# Fitting a minibinder to a helical face of a bacterial hydrolase

How do you grip a surface where greasy side chains lie among charged ones? That was the problem on this bacterial HAD-IA family hydrolase, whose helices presented leucines and isoleucines amid arginines and glutamates. A binder had to cover the former without stranding the latter away from water or a partner.

Here is the target: MLIFDADDTLWENNVVFERVIDEFLDWLAHPTLDRDALRRILDDIERANSAAHGYGSKVFLRSLHDCLERLRQRPATEDERREILRLADALIHHQVELIPGVAETLDELAGRHELFLLTKGDHDEQRRKIEASGLDHHFRGVHIVREKHAGCYLQLVEEHGMAPDRAWMIGNSPKSDILPARQAGLNAVLIPNENTWILEHEEVDPADDRVLHLTRFPDLLSHF

And here is the starting minibinder, 64 residues long: GEAERARARFLALAREYFERNGYDVSALAPLEEREDQTVSEIFDDFFDILVDAAIRSLYERFRQ

In silico complex, binder last:
Amino acid sequence: MLIFDADDTLWENNVVFERVIDEFLDWLAHPTLDRDALRRILDDIERANSAAHGYGSKVFLRSLHDCLERLRQRPATEDERREILRLADALIHHQVELIPGVAETLDELAGRHELFLLTKGDHDEQRRKIEASGLDHHFRGVHIVREKHAGCYLQLVEEHGMAPDRAWMIGNSPKSDILPARQAGLNAVLIPNENTWILEHEEVDPADDRVLHLTRFPDLLSHF
Amino acid sequence: GEAERARARFLALAREYFERNGYDVSALAPLEEREDQTVSEIFDDFFDILVDAAIRSLYERFRQ
């Protein structure tokens, strides 16, 4: 049984947000704070808003607005709201970009394994991305959750009648994919993405031999 | 007052944006009906409505 993360594992996701962040920070300009300081403030706001409201484009756009108003210490002006709307427009009109080799690799793995999708975020937003990717037909189950914790991995393996130690979670995020799956007793595959959201970074125990580290998605074919 | 005028100008911007993109402007009705919110509060709620409208529009293109 193979369980796949979606964002930044099957398709590029965070890079779209990073492009918008770059435009936002360039436009924002602050008399005393440099770009790194502004980025850290935005990251802290995103962390708080994601904890309170979940993940996705809605929370991200609210975070840009919150960041602006916090730094200006006043409500956004009409021109500032127009600029944030322009950034939102750029975000929502991007196209889904598969990570190289994903479609071919999943097609081959589906012939030998039961494949499942487990992703966090807004249900409707994640469902639409899954459909737009063209990958939905490979998966025997699609699970969209608000947060990935050990309990959701245990529920998933129980729902599909498998023992945790015979299941594999495959993802790019130590925080959401690797560590919680390992806590639940699943095996894990870490396939890093250089664009993984900073809030998903965490250290993985290098001595844990139930975590397979791969460089590219097609490398899965050498192991499964 | 000024707060009411700022709210009205934002709602006009939101409607113009929806019309330009072919989104269902009736989705904005909850914002237009809430006269007790500040423009900052309405702007945040607008993002929820905008993202839903954009996702719906994308989904309809793939059903062609």
């Amino acid at each position: 049984m193979l369980i796949f993360d979606a964002d930044d594992t099957l398709w590029e996701n965070n890079v779209v947000f990073e492009r918008v962040i770059d435009e936002f920070l360039d436009w924002l300009a602050h008399p005393t704070l440099d770009r790194d300081a502004l980025r850290r403030i935005l990251d802290d706001i995103e962390r708080a808003n994601s904890a309170a409201h979940g993940y996705g484009s809605k929370v991200f756009l609210r975070s840009l607005h919150d960041c602006l108003e916090r730094l200006r210490q006043r409500p956004a002006t009409e021109d500032e709201r127009r600029e944030i709307l322009r950034l939102a427009d750029a975000l929502i009109h991007h196209q889904v970009e598969l990570i190289p080799g994903v479609a071919e690799t999943l097609d081959e793995l589906a012939g030998r394994h039961e494949l499942f999708l487990l992703t966090k975020g807004d249900h409707d937003e994640q469902r639409r991305k899954i459909e737009a990717s063209g990958l939905d037909h490979h998966f025997r189950g699609v699970h969209i959750v608000r947060e990935k914790h050990a309990g959701c991995y245990l529920q998933l393996v129980e729902e599909h009648g498998m023992a945790p130690d015979r299941a594999w979670m495959i993802g790019n995020s130590p925080k959401s994919d690797i560590l919680p799956a390992r806590q639940a007793g699943l095996n894990a595959v870490l396939i890093p993405n250089e664009n993984t959201w900073i809030l998903e970074h965490e250290e993985v125990d290098p001595a844990d031999d139930r975590v397979l580290h791969l460089t590219r998605f097609p490398d899965l074919l050498s192991h499964f | 007052g000024e707060a009411e005028r700022a709210r009205a100008r934002f709602l006009a911007l939101a409607r113009e944006y929806f019309e330009r993109n072919g989104y269902d402007v009736s989705a904005l009705a909850p914002l237009e009906e809430r006269e007790d919110q500040t423009v900052s509060e309405i702007f945040d709620d607008f993002f929820d409505i905008l993202v839903d409208a954009a996702i719906r529009s994308l989904y309809e293109r793939f059903r062609q």

Every complex here was modeled and every outcome predicted, with nothing measured. Each round changed the best design so far, which I'll call the template.

## Round 1: F62R

We begin in binder helix 3, where F62, which had no steady target contact, became arginine. Predicted binding deteriorated sharply, and the template stayed. The variant could not be placed reliably, so contacts don't explain the loss.

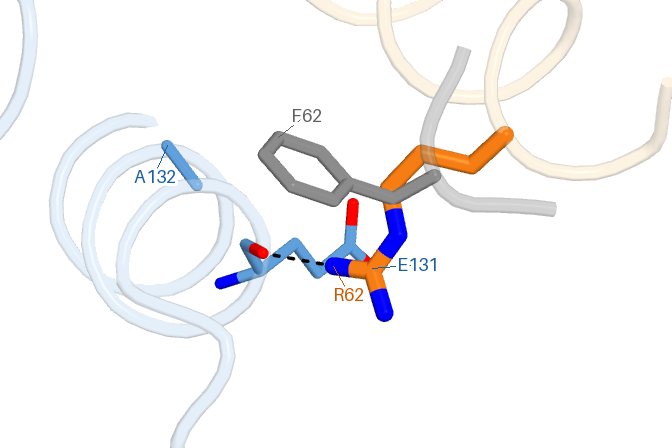
F62R near target E131 and A132, with the old side chain gray, the new one orange and target residues blue. In every panel, a dashed line is a polar contact in that particular model; only those that persist from model to model count as bonds in the text.

## Round 2: F47Y

Binder F47, resting against target L61, R62 and I84, became tyrosine. The predicted outcome was a large loss, with no dependable arrangement of the complex. Perhaps this greasy patch left the added hydroxyl without a hydrogen-bond partner.

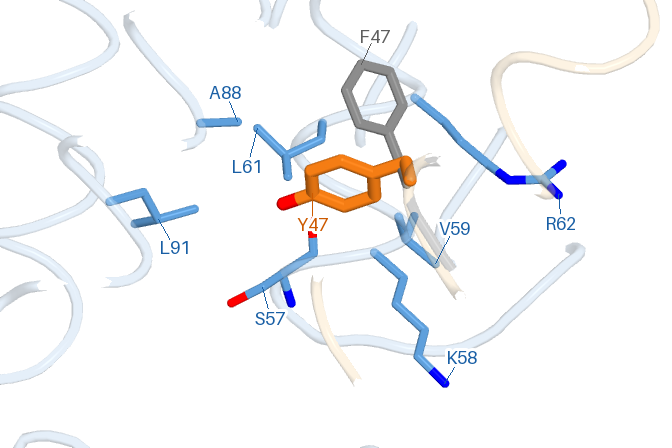
F47Y laid onto the template's pose, near target K58, L61 and R62.

## Round 3: R9K+N21T

In binder helix 1, R9 formed a salt bridge with target E78, while N21 grazed target D89 and H93. Following R9K+N21T, the binder was predicted to bind far more weakly. No trustworthy complex emerged, and we can't assign the loss to either change.

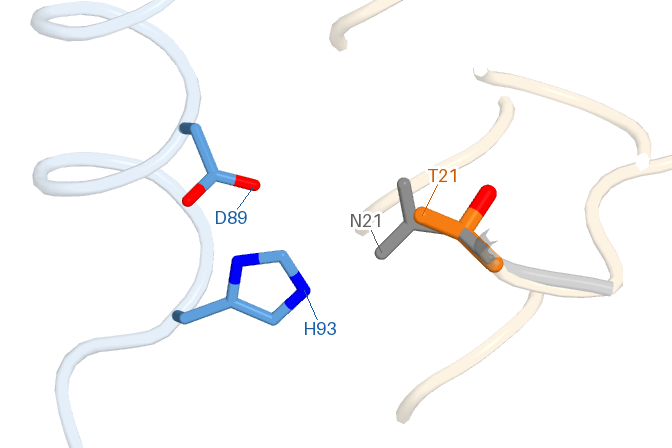
N21T laid onto the template's pose, beside target D89 and H93.

## Round 4: F47L

Binder F47, against target L61, R62 and I84, now became leucine. This binder was expected to bind more tightly, and it became the template.

L47 kept target L61 and I84 but let go of R62. Elsewhere, packing lapsed between binder L13 and target L85, and between binder Y17 and target D89. Recall the tyrosine: a compact, purely hydrocarbon side chain seemed to suit this patch better than either ring.

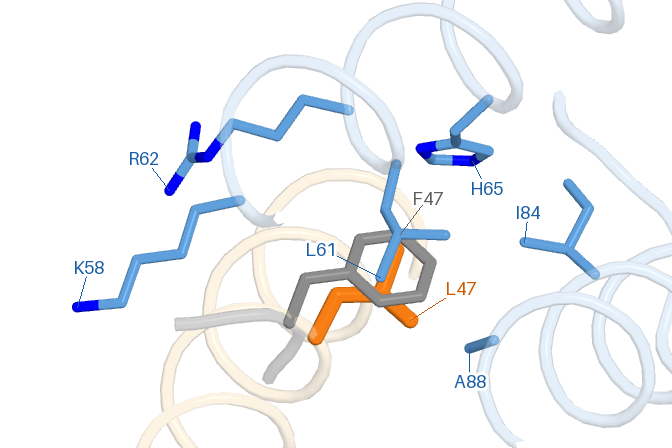
F47L among target L61, R62, H65 and I84.

## Round 5: F43L+F46Y

In helix 3, binder F43 nestled against target H65, R81 and I84, and binder F46 against target L85. After F43L+F46Y, modeled binding moved steeply downward, with no reliable placement. The leucine may have left a gap, or the tyrosine buried a hydroxyl; this round couldn't separate them.

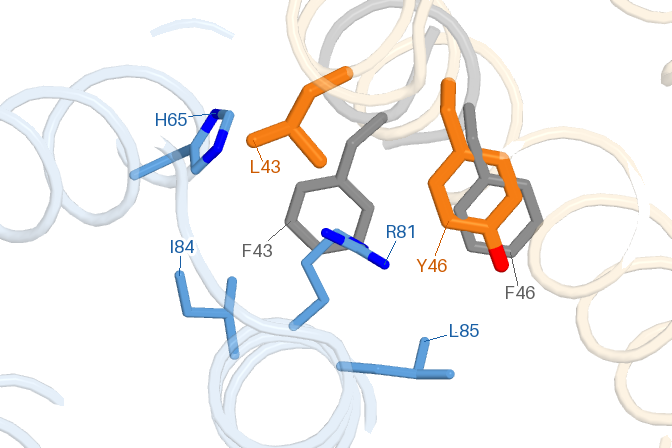
F43L+F46Y laid onto the template's pose, with target H65, R81, I84 and L85.

## Round 6: Y17V

Binder Y17, in helix 1, leaned on target L85 and hydrogen-bonded to target D89. With Y17V, computed binding came out weaker than the template's. Valine only brushed L85 and lost the hydrogen bond, although binder L13 regained that leucine. Valine was probably too short.

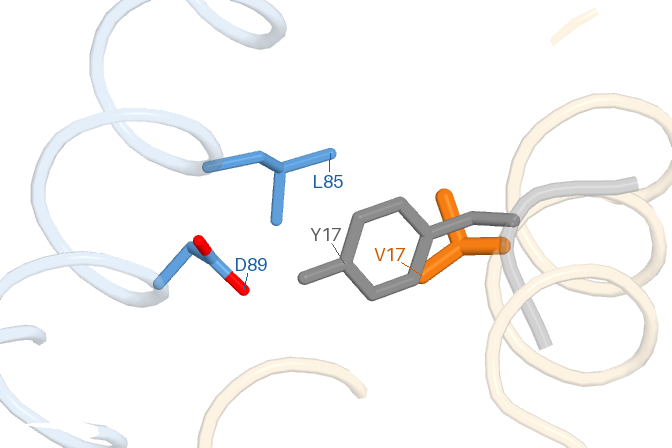
Y17V beside target L85 and D89.

## Round 7: F62Y

Binder F62, which in this template touched target A132, became tyrosine. Predicted binding persisted about unchanged, so phenylalanine stayed. The new ring also lay against A132, suggesting that its hydroxyl added little.

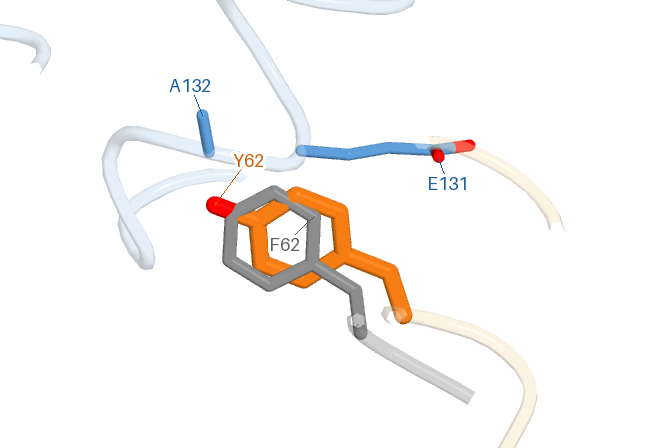
F62Y beside target E131 and A132.

## Round 8: D44Y+Y59N

Binder D44 touched target R62, hydrogen-bonded to target H65 and sat near the like-charged target D66; binder Y59 rested on target E131. The predicted outcome of D44Y+Y59N was essentially no change, and neither was kept.

Y44 retained only the packing against target R62, N59 met target R128, and binder D45 lost its salt bridge to target R62. Relief of charge repulsion may have offset the lost polar bonds.

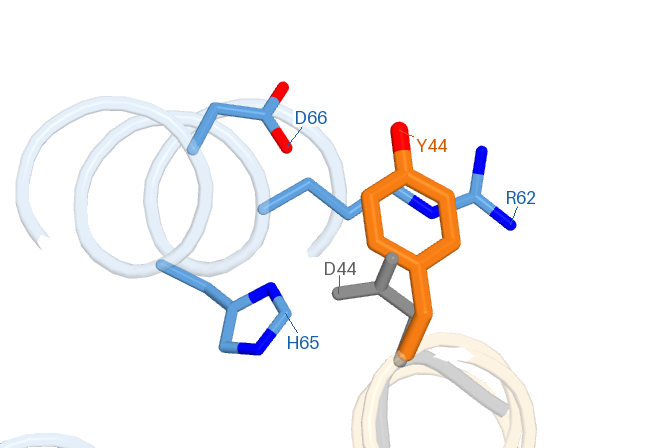
D44Y with target R62, H65 and D66.

## Round 9: F43W

Binder F43, against target H65, R81 and I84, became tryptophan. Following this change, the binder was predicted to bind far more weakly.

Notice that tryptophan kept the same partners. Nearby, though, binder S40 and D44 lost their hydrogen bonds to target E69 and H65, respectively. The larger ring may have wedged its neighbors away.

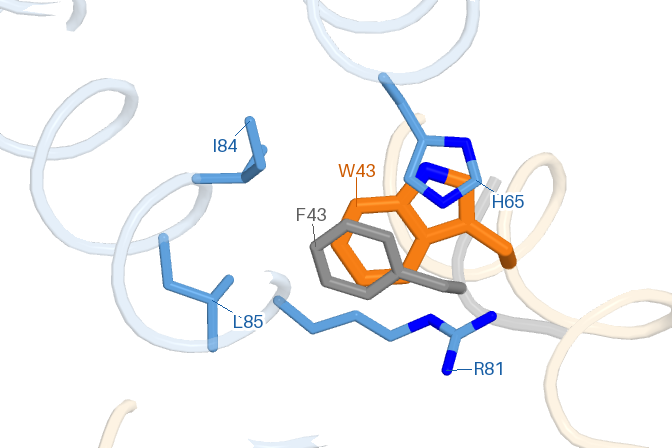
F43W among target H65, R81, I84 and L85.

## Round 10: F10L+F62R

Binder F10, in helix 1, skimmed target R81, and binder F62 lay on target A132. The binder with F10L+F62R was expected to bind more tightly, and both changes entered the template.

L10 remained marginal, while binder R62 lay against target E131 and A132 and hydrogen-bonded to the E131 backbone. Binder L13 regained target L85, binder E16 formed a salt bridge with target R82, and binder V39 left target R81. Remember that F62R alone fared badly in the starting design. Its effect apparently depended on F47L, F10L or both, so neither change here gets sole credit.

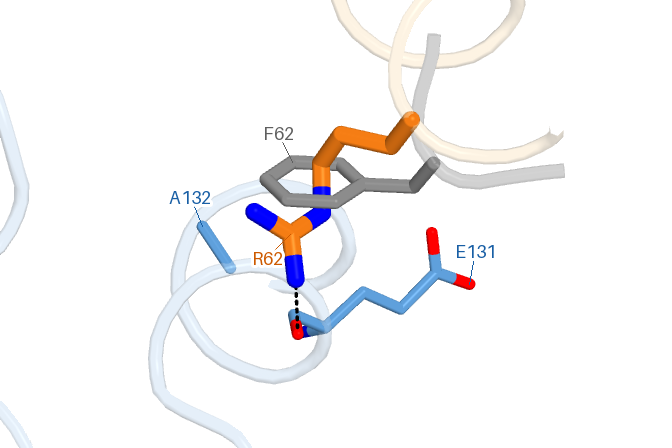
F62R beside target E131 and A132.

## Round 11: V51M+L58I

Along helix 3, binder V51 touched target S57 and K58, and binder L58 touched target R128. After V51M+L58I, modeled binding moved neither clearly up nor down, and the template stood.

M51 reached target K58, L61 and I92, I58 merely grazed I92, and binder Y59 lost target E131. Gains and losses in packing plausibly canceled.

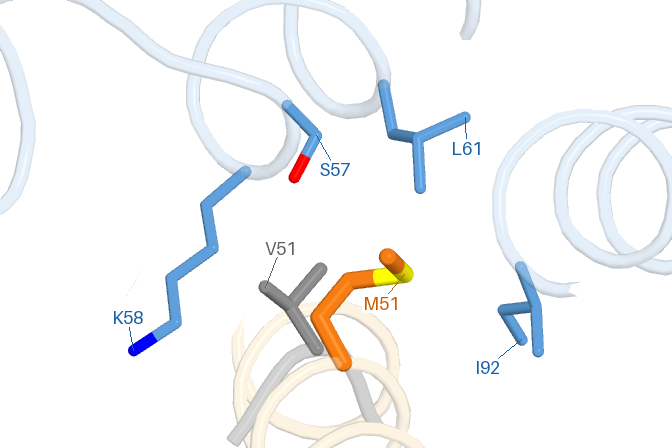
V51M among target S57, K58, L61 and I92.

## Round 12: L58W

Binder L58, resting on target R128, became tryptophan. Computed binding came out stronger, and this became the template.

W58 spread across target R128, E131 and A132, although binder R62 lost its hydrogen bond to the E131 backbone. Charged side chains have hydrocarbon stems, and the broad ring probably covered these well.

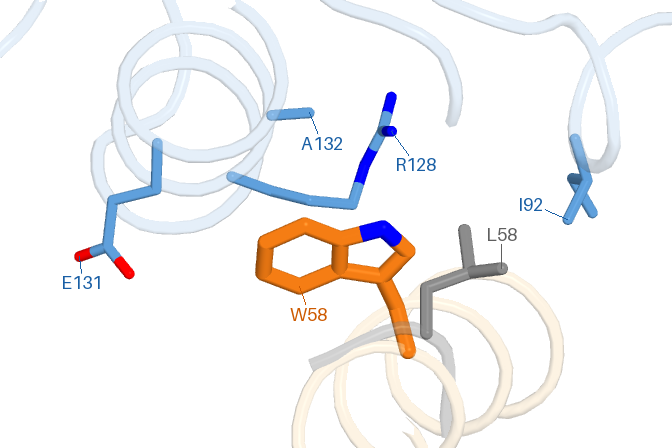
L58W with target R128, E131 and A132.

## Round 13: W58V

That binder tryptophan, spanning target R128, E131 and A132, then became valine. Predicted binding deteriorated, so tryptophan stayed. V58 reached only R128, and binder R62 picked up target A132, apparently without making up the difference. This supported the idea that breadth mattered here.

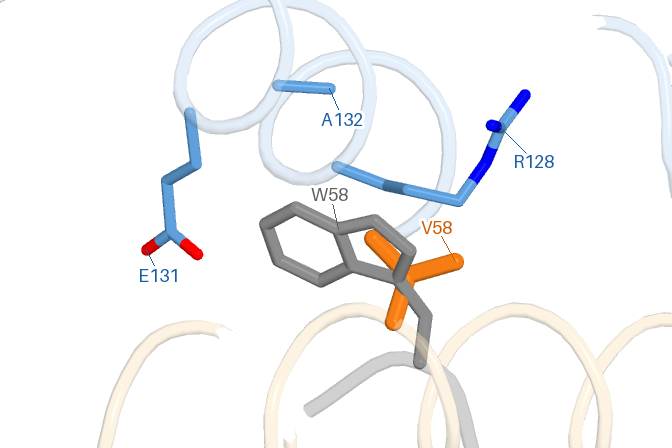
W58V with target R128, E131 and A132.

## Round 14: A54I+I55E

Binder A54 sat against target I92, and binder I55 against target D124, E125 and R128. The predicted outcome of A54I+I55E was a loss.

I54 touched target I92 and H93, while E55 formed a salt bridge with R128 but left D124 and E125. Binder Y17 lost its hydrogen bond, and binder L50 and V51 lost target I92 and S57, respectively. Added bulk may have shifted the helix, or neighboring acids repelled the glutamate.

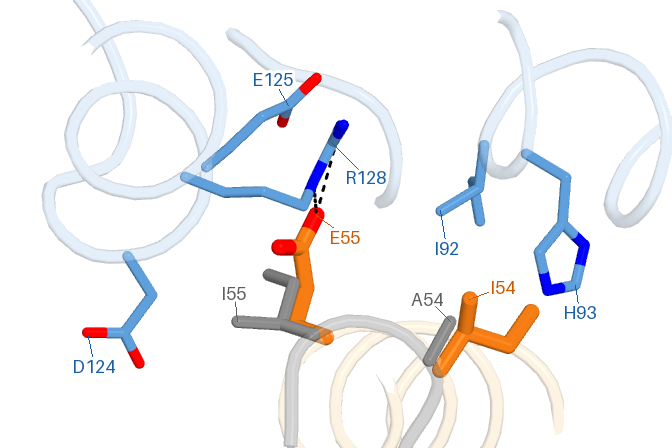
A54I+I55E with target I92, H93, D124, E125 and R128.

## Round 15: Y17M

Binder Y17, touching target L85 and hydrogen-bonded to target D89, became methionine. Following this change, the binder was predicted to bind about as strongly, and tyrosine stayed.

M17 lay against both partners, binder N21 gained a hydrogen bond to target H93, and binder L47 lost target I84. Set beside valine, this suggested that reach mattered more than tyrosine's particular hydrogen bond.

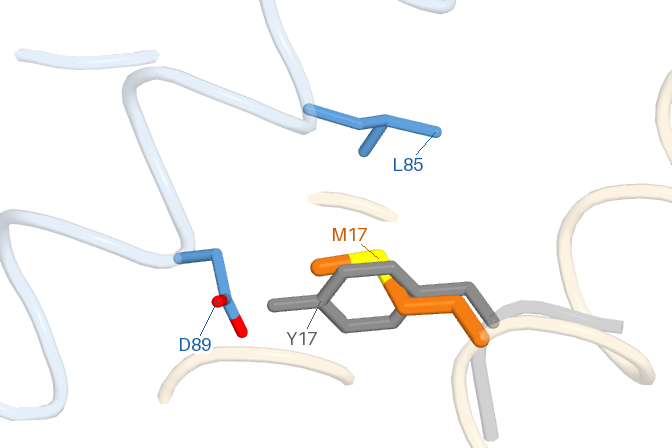
Y17M beside target L85 and D89.

## Round 16: F46R

Binder F46, lying on target L85, became arginine. This binder was expected to bind far less tightly than the template, and it found no convincing position. A charge was probably a poor cover for that leucine.

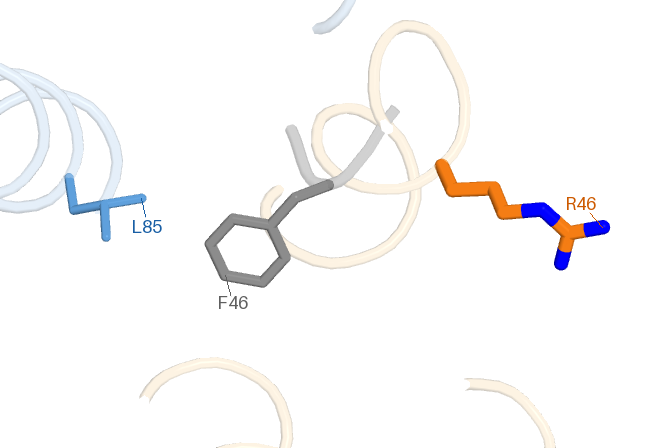
F46R laid onto the template's pose, beside target L85.

## F10L+F47L+L58W+F62R: what this target wants

The best design overall came from round 12 and was predicted to bind far better than the start.

Here is its sequence: GEAERARARLLALAREYFERNGYDVSALAPLEEREDQTVSEIFDDFLDILVDAAIRSWYERRRQ

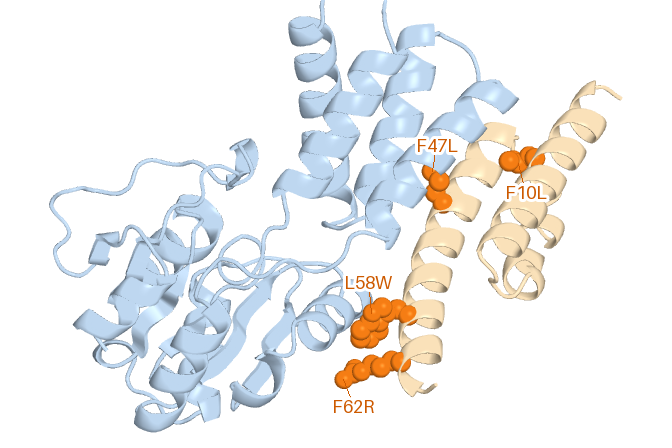
The final complex, target pale blue and binder pale orange, with the side chains changed by F10L+F47L+L58W+F62R as orange spheres.

So what did the predictions favor? At the center, they favored nonpolar side chains of fitting size on binder helix 3: F43, F46 and L47, covering target L61, I84 and L85. Farther along, they favored a broad ring at binder position 58 over target R128, E131 and A132, with binder A54 and I55 retained. Binder position 17 did best with a long side chain, tyrosine or methionine.

Complementary charges surrounded that center. Binder D44, D45 and D48 paired with target R62, and binder D52, R9 and E16 with target K58, E78 and R82, respectively. Binder R62 paired with target E131, but was favored only alongside other changes.

The predictions disfavored tyrosine at binder position 47, tryptophan at 43, arginine at 46, and valine at 17 or 58. They also disfavored R9K+N21T, F43L+F46Y and A54I+I55E, each judged only as a pair.